Interviewer: Here are the target and the starting design.
Target, shikimate kinase from Pseudomonadota: MEHSDNIFLVGMMGAGKTTVGRQLARRLHKRFVDCDHEIEARTGVSIPTIFEIEGEAGFRRREAATIEALAQESGLVLATGGGAVLDPASRAHLKSGGWVVYLDVPPDVLWARTRGDRNRPLLQVADPRARVRELHGLRDPLYREVADYIAESGQGSPLSIVRKLEREYLNRCAA
Starting binder, a 76-residue minibinder: SVEGLSPEDRARLARLVVRFNELSKIVFRLARSGKDPAAFRRYKRMAIRTHLQIIDIFPDYVEKFKETMDEIQALQ

This is the structural model for those sequences.
């Protein structure tokens, strides 16, 4: 109960949550989990197909259930999906279940990183760049609300961010 | 195990498994023939939806049907 030693990464698609999360987990000897991959593992169905069959609402339900289950574990670094913070119960589980880190990346950098990825249903629209800005505007306040720590991570190397987060986490544990 | 489910959930699970197996057969036949793409897409969606309903009742069955689901999702 007291020892939630989990680290939860929140932020937009393209923020580097998987890359940063995997490296951070290795350095801290934790298990890395990508929430989207966990949803696919738990259902046996790809994210795009879940959207097709059950819509965004169905996907969000499965996402919320997955986060609830994972937040009860220990020793995780969890990369959450970009829309996970939309669900208030999920925000509560993340806040109570570990140290929440927002990887804050400018929208134009996010767009550059995601523009070739056809496996992101929310970007399969006429103007994906505008969609990225729109989603960022809606979600940024929620990321800031849930976060214990905000890492500005659009311009530095992934390694520099990982080292910073490792230091910040260990300083938190020593306090 | 399924024995930890309520009698109602066990009965519903059994019916969904029968339905999923029948839908999967139809999907594979339509894929082999290639003659009715609209029916293929419709039955594929039905099979995947039924699988998701099974997982809602008994998550452990994701492993039981993993090979079949991988095959179904690989069909165009």
């Amino acid at each position: 109960m007291e020892h939630s030693d989990n680290i939860f990464l929140v932020g937009m698609m393209g923020a580097g949550k998987t890359t940063v999360g995997r490296q951070l987990a290795r350095r801290l000897h934790k298990r890395f989990v990508d929430c989207d991959h966990e949803i696919e593992a738990r259902t046996g169905v790809s994210i795009p197909t879940i959207f097709e069959i059950e819509g965004e609402a169905g996907f969000r339900r499965r996402e919320a259930a997955t986060i609830e289950a994972l937040a009860q574990e220990s020793g995780l670094v969890l990369a959450t999906g970009g829309g996970a913070v939309l669900d208030p119960a999920s925000r509560a589980h993340l806040k109570s279940g570990g140290w929440v880190v927002y990887l804050d990346v400018p929208p134009d950098v996010l767009w550059a990183r995601t523009r070739g990825d056809r496996n992101r249903p929310l970007l399969q629209v006429a103007d994906p760049r505008a969609r990225v800005r729109e989603l960022h505007g809606l979600r940024d306040p929620l990321y800031r609300e849930v976060a214990d720590y905000i890492a500005e991570s659009g311009q530095g190397s992934p390694l520099s961010i990982v080292r910073k987060l490792e230091r910040e986490y260990l300083n938190r544990c020593a306090a | 195990s399924v024995e930890g489910l309520s009698p109602e959930d066990r009965a519903r699970l059994a019916r969904l498994v029968v339905r999923f197996n029948e839908l999967s057969k139809i999907v594979f036949r339509l894929a082999r023939s290639g003659k009715d793409p609209a029916a293929f897409r419709r039955y594929k969606r039905m099979a995947i939806r039924t699988h998701l309903q099974i997982i809602d009742i008994f998550p452990d069955y994701v492993e039981k049907f993993k090979e079949t689901m991988d095959e179904i999702q690989a069909l165009q």
How does it sit?

Designer: Mainly through its second helix. Binder Leu52 lies against target Thr43, Val45, Glu54 and Arg62, and binder Asp56 forms salt bridges with target Arg61 and Arg62. Binder Arg49, His51 and, from the third helix, Gln73 hydrogen-bond to the target's backbone. All structures and outcomes here are model predictions, so experiments might show something different. Each design edits the parent, meaning the best binder so far.

Interviewer: Start with Asp60Glu and Met69Ile, in the third helix. Asp60 has no lasting target contact, and Met69 grazes target Gly44 and Val45.

Designer: This comes out ahead in the prediction and becomes the parent. Glu60 and Ile69 contact the target much as before, and binder Asp56 loses its bridge to target Arg61, so the contacts don't explain the gain.

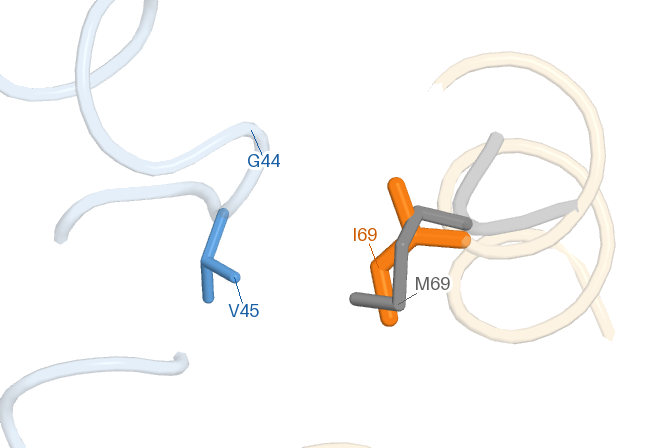
Met69Ile beside target Gly44 and Val45, with the old side chain gray, the new one orange and target residues blue. Each close-up shows one of several predicted models, with close polar atoms joined by dashes; a bond that most other predictions lack is treated as absent in the text.

Interviewer: What about Ile48Leu, Leu52Arg and Val62Ile? Ile48 rests on target Val45 and Thr49, Leu52 occupies its central patch, and Val62 meets target Thr43.

Designer: That is expected to be a much weaker binder, with no reliable placement. Arginine at 52 probably suits neither nonpolar target Val45 nor positive Arg62, though the other edits may contribute.

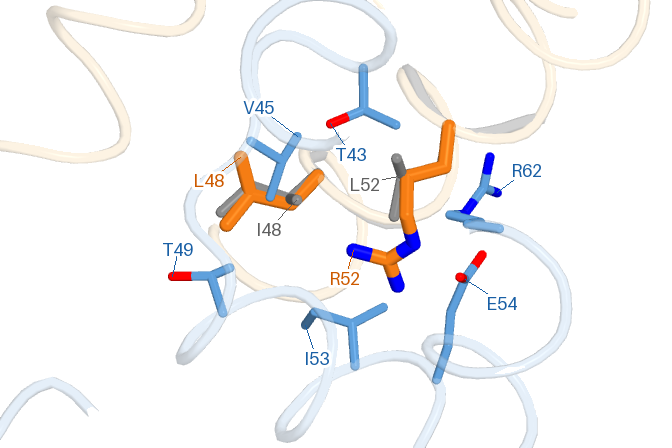
Leu52Arg and Ile48Leu overlaid on the parent's pose, near target Val45, Thr49 and Arg62.

Interviewer: And Leu52Asn with Ile55Val? Ile55 brushes target Arg42 and Thr43, next to Leu52's patch.

Designer: It falls far behind in the prediction, and its position is uncertain. A polar residue at 52 and a shorter one at 55 plausibly remove nonpolar surface that holds the helix down.

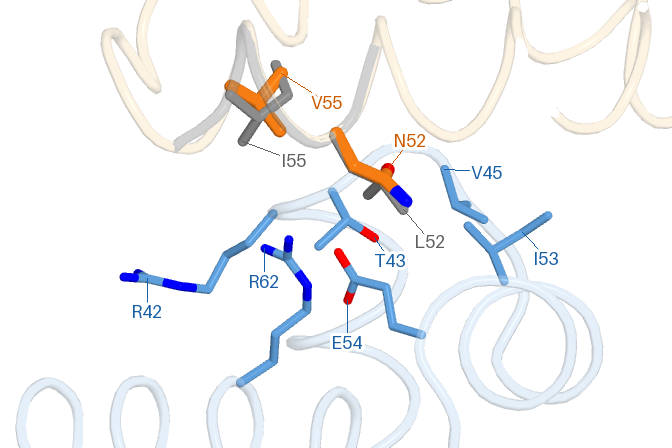
Leu52Asn and Ile55Val overlaid on the parent's pose, near target Arg42, Thr43 and Val45.

Interviewer: Take Arg49Gln, Asp56Gly and Gln73Arg. Arg49 bonds to the backbone of target Ile53, Asp56 pairs with target Arg62, and Gln73 bonds to the backbone of target Gly44 and Ser46.

Designer: The set is predicted to be very harmful, leaving no dependable pose. It disturbs polar anchors across the interface, and glycine may also loosen the helix.

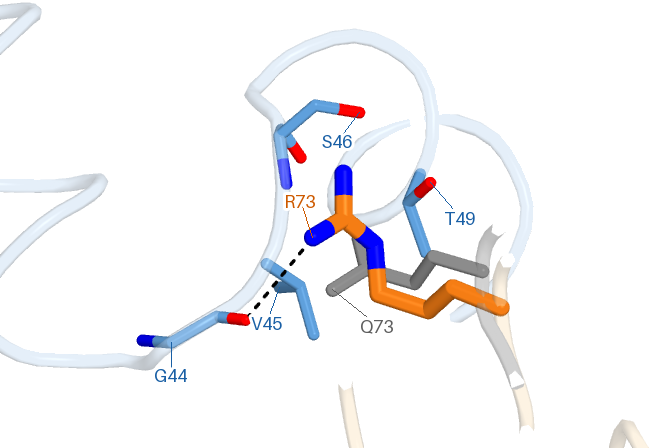
Gln73Arg with target Gly44, Val45, Ser46 and Thr49.

Interviewer: How do Arg45Asn and His51Asn fare? Arg45 leans on target Ile53, and His51 bonds to the backbone of target Thr43.

Designer: They come out far behind in the prediction. Asn45 still meets Ile53, but Asn51 only skims target Thr43 and Val45. It may be too short to make histidine's hydrogen bond.

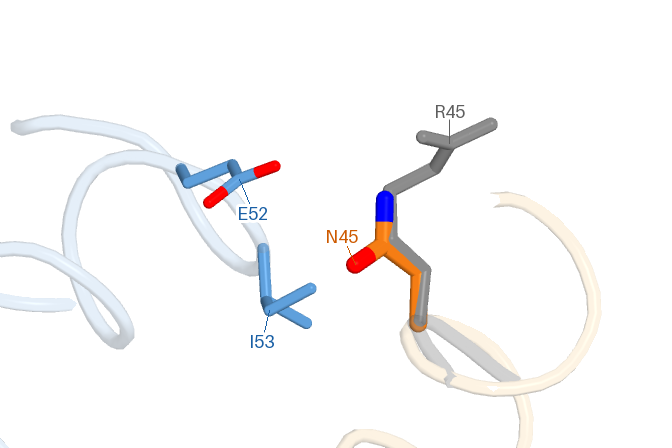
Arg45Asn beside target Glu52 and Ile53.

Interviewer: Consider Arg49Gln with Leu52Met. Arg49 both touches and bonds to target Ile53, while Leu52 spans target Thr43, Val45, Glu54 and Arg62.

Designer: A much weaker binder is expected. Gln49 touches Ile53 without the hydrogen bond, and Met52 loses Glu54. Either loss could matter, so preserving general polarity may not be enough.

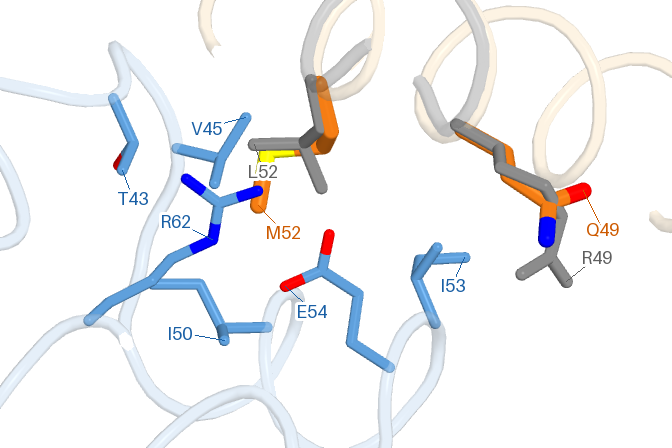
Leu52Met and Arg49Gln near target Val45, Ile53, Glu54 and Arg62.

Interviewer: What of Asn21Lys and Lys25Pro? Both positions are in the first helix, without steady target contact.

Designer: The pair is predicted to be helpful and is carried forward. Neither new residue engages the target. An effect on the binder's own shape is possible, but the contacts offer no explanation.

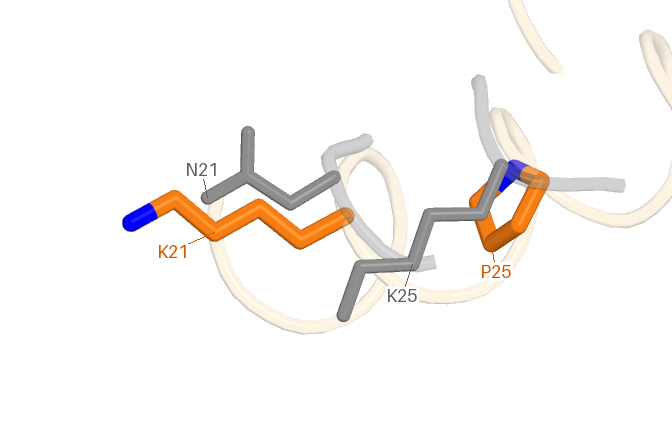
Asn21Lys and Lys25Pro, with no target residue close enough to draw.

Interviewer: Now Arg45Gln, Asp56Trp and Gln73Ile. The old residues meet target Ile53, Arg62 and the Gly44 to Ser46 loop, respectively.

Designer: The prediction puts this far behind. Gln45 keeps Ile53, Trp56 lies against target Arg61, Arg62 and Ala65, and Ile73 touches target Val45. Binder Leu52 gains target Ile53 and a backbone hydrogen bond to Arg62, while binder Ile48 loses Val45. The new contacts apparently cannot replace the salt bridge and Gln73's hydrogen bonds.

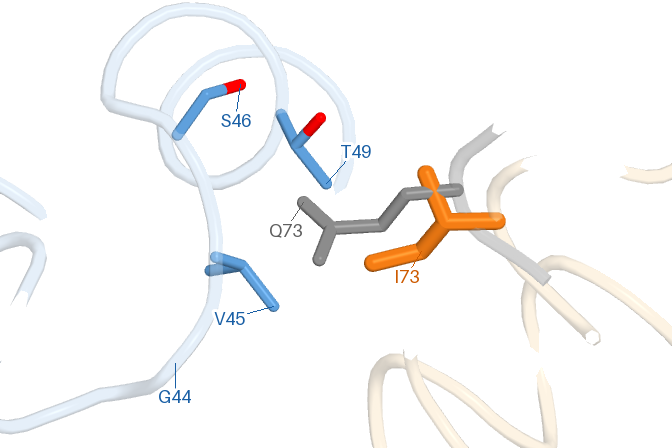
Gln73Ile with target Gly44, Val45, Ser46 and Thr49.

Interviewer: And Arg45Tyr, Arg49His and Asp56Pro? Both arginines rest on target Ile53, and Asp56 bridges to target Arg62.

Designer: Together they are predicted to be very harmful. Tyr45 adds a hydrogen bond to target Glu52, and binder Leu52 adds a backbone one to Arg62. But His49 lacks arginine's bond to Ile53, and Pro56 hardly reaches Arg62. Those losses likely outweigh the gains.

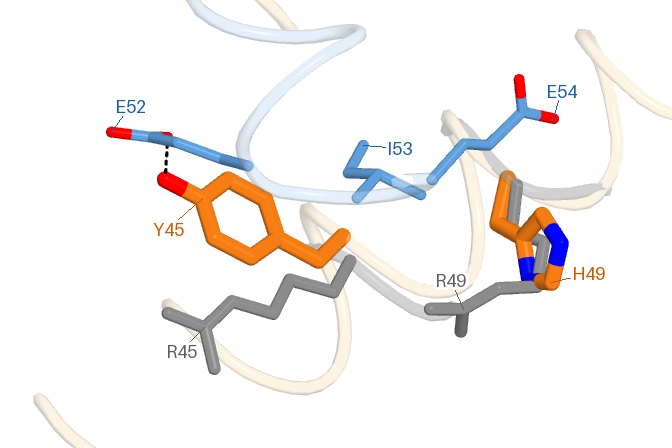
Arg45Tyr and Arg49His with target Glu52, Ile53 and Glu54.

Interviewer: How about Arg45Asp, Arg49Tyr and Leu52Pro, replacing the arginines on target Ile53 and the central leucine?

Designer: This is expected to be a far weaker binder, and it finds no convincing position. Proline lacks the backbone NH a helix needs, so it may distort the main binding surface.

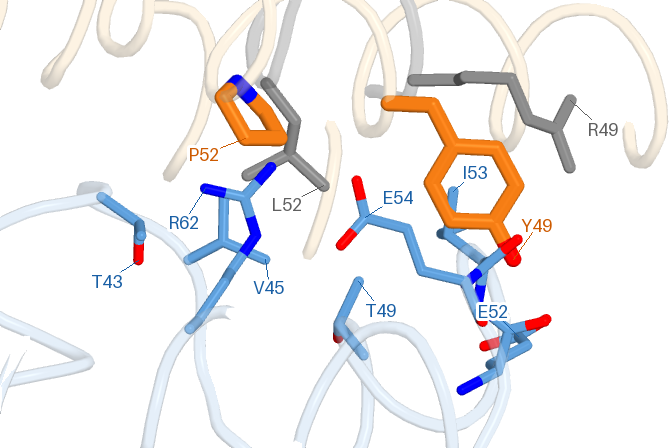
Leu52Pro and Arg49Tyr overlaid on the parent's pose, near target Val45, Ile53 and Arg62.

Interviewer: With those same contacts at stake, what happens with Arg45Leu, Arg49Ala and Leu52Pro?

Designer: It also lands far behind in the prediction, with no trustworthy pose. The shared proline is a suspect, but both designs also give up the arginines.

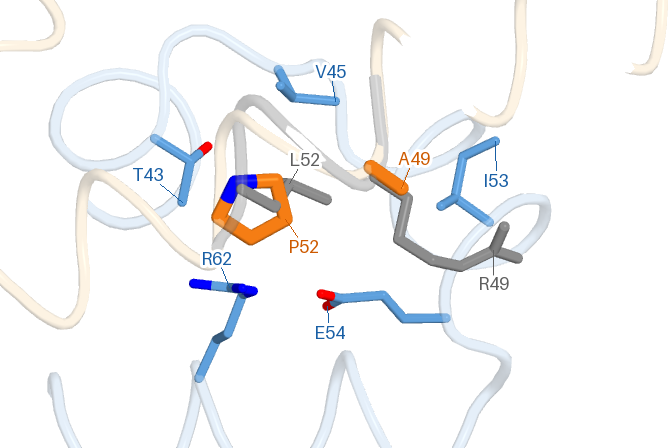
Leu52Pro and Arg49Ala overlaid on the parent's pose, near target Val45, Ile53 and Arg62.

Interviewer: Take Leu52Arg, Ile55Glu and Gln73Leu. Leu52 and Ile55 lie by target Thr43, and Gln73 bonds to the target's loop.

Designer: The combination is predicted to be very harmful, and its placement is unresolved. It puts charges where nonpolar side chains sat and leucine where hydrogen bonds formed, probably a mismatch in both places.

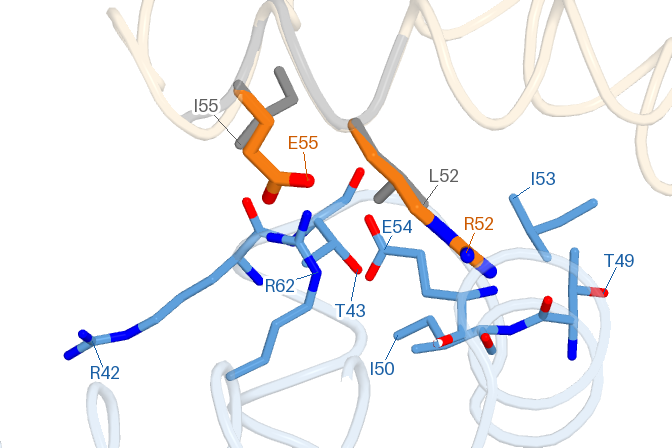
Leu52Arg and Ile55Glu overlaid on the parent's pose, near target Arg42, Thr43 and Arg62.

Interviewer: And Leu52Met, Ile55Pro and Gln73Ser, at those same sites by target Thr43 and the loop?

Designer: Expect a much weaker binder, again without a settled pose. Proline may bend the helix, and serine may fall short of the backbone that glutamine reaches.

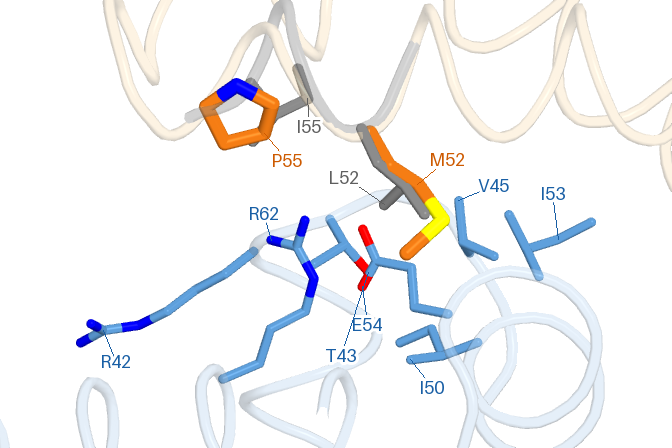
Leu52Met and Ile55Pro overlaid on the parent's pose, near target Arg42, Thr43 and Val45.

Interviewer: What about Ser6Pro and Phe58Asp in loops, with Glu22Lys in the first helix? None of the old residues steadily touches the target.

Designer: This is expected to be a stronger binder and becomes the parent. The new residues make no steady contact either, but binder Ile55 now settles against target Thr43. The edits may help seat the helix indirectly, though none can be credited alone.

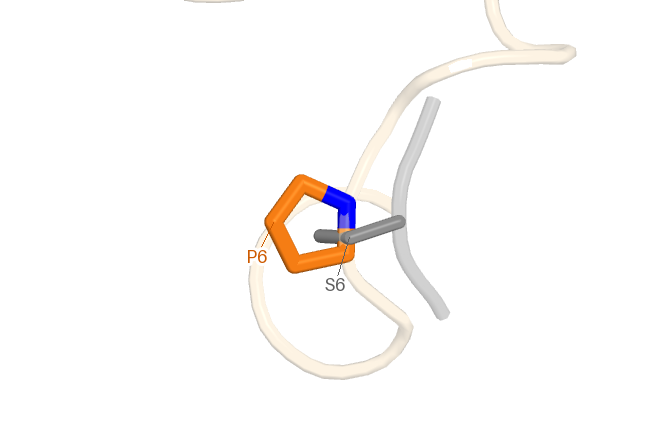
Ser6Pro, with no target residue close enough to draw.

Interviewer: Consider Leu52Glu and Asp56Ser. Leu52's patch now includes target Ile53, and Asp56 still pairs with target Arg62.

Designer: They come out far behind in the prediction, with no credible pose. Glutamate might seem a partner for Arg62, but it would also face target Val45, Ile53 and negative Glu54. Serine, meanwhile, cannot form a salt bridge.

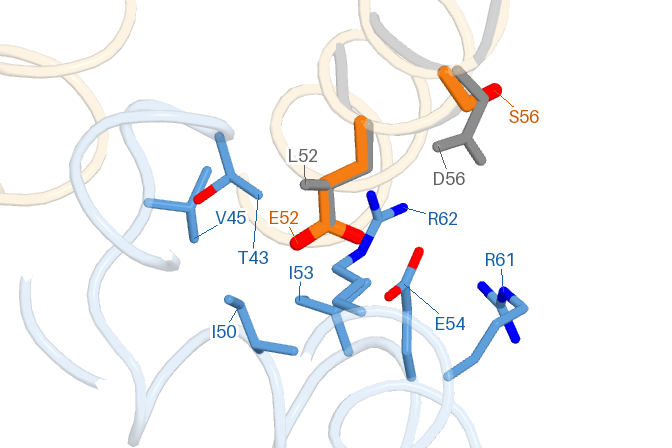
Leu52Glu and Asp56Ser overlaid on the parent's pose, near target Glu54, Arg61 and Arg62.

Interviewer: And Ile55His with Ile69Leu? Ile55 sits on target Thr43, and Ile69 lightly touches target Gly44 and Val45.

Designer: The pair is predicted to be very harmful. His55 contacts Thr43 and target Arg42, bonding to the latter's backbone, Leu69 rests on Gly44, and binder Leu52 gains a backbone bond to target Arg62. Yet binder Val62 loses Thr43. The fit there may be disturbed, but the contacts don't clearly explain so large a drop.

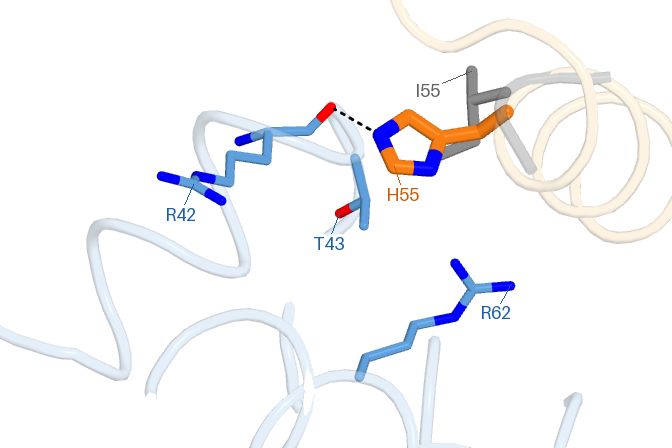
Ile55His with target Arg42, Thr43 and Arg62.

Interviewer: Which design is best overall?

Designer: The one carrying Ser6Pro, Asn21Lys, Glu22Lys, Lys25Pro, Phe58Asp, Asp60Glu and Met69Ile. It comes out far ahead of the start in the prediction, with a confidently modelled interface.
Final binder: SVEGLPPEDRARLARLVVRFKKLSPIVFRLARSGKDPAAFRRYKRMAIRTHLQIIDIDPEYVEKFKETIDEIQALQ

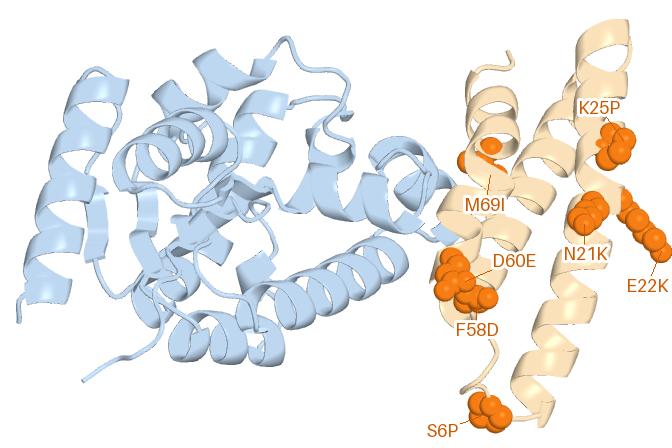
The whole final complex, target pale blue and binder pale orange, with side chains that differ from the start as orange spheres.

Interviewer: What does this target want from a binder?

Designer: The predictions favor keeping the original contact residues. That means leucine at binder position 52, with nonpolar Ile48, Ile55 and Val62 covering the surface around target Thr43, Val45 and Ile53. They also favor Arg45 and Arg49 against target Ile53, side chains that reach the target's backbone as Arg49, His51 and Gln73 do, and acidic Asp56 facing target Arg62.

They disfavor charged or polar residues at 52 and 55, proline in the second helix, and trading polar anchors for bulk. Edits always came in groups, so each preference is an inference. The predicted gains came from positions that touch the target lightly or not at all.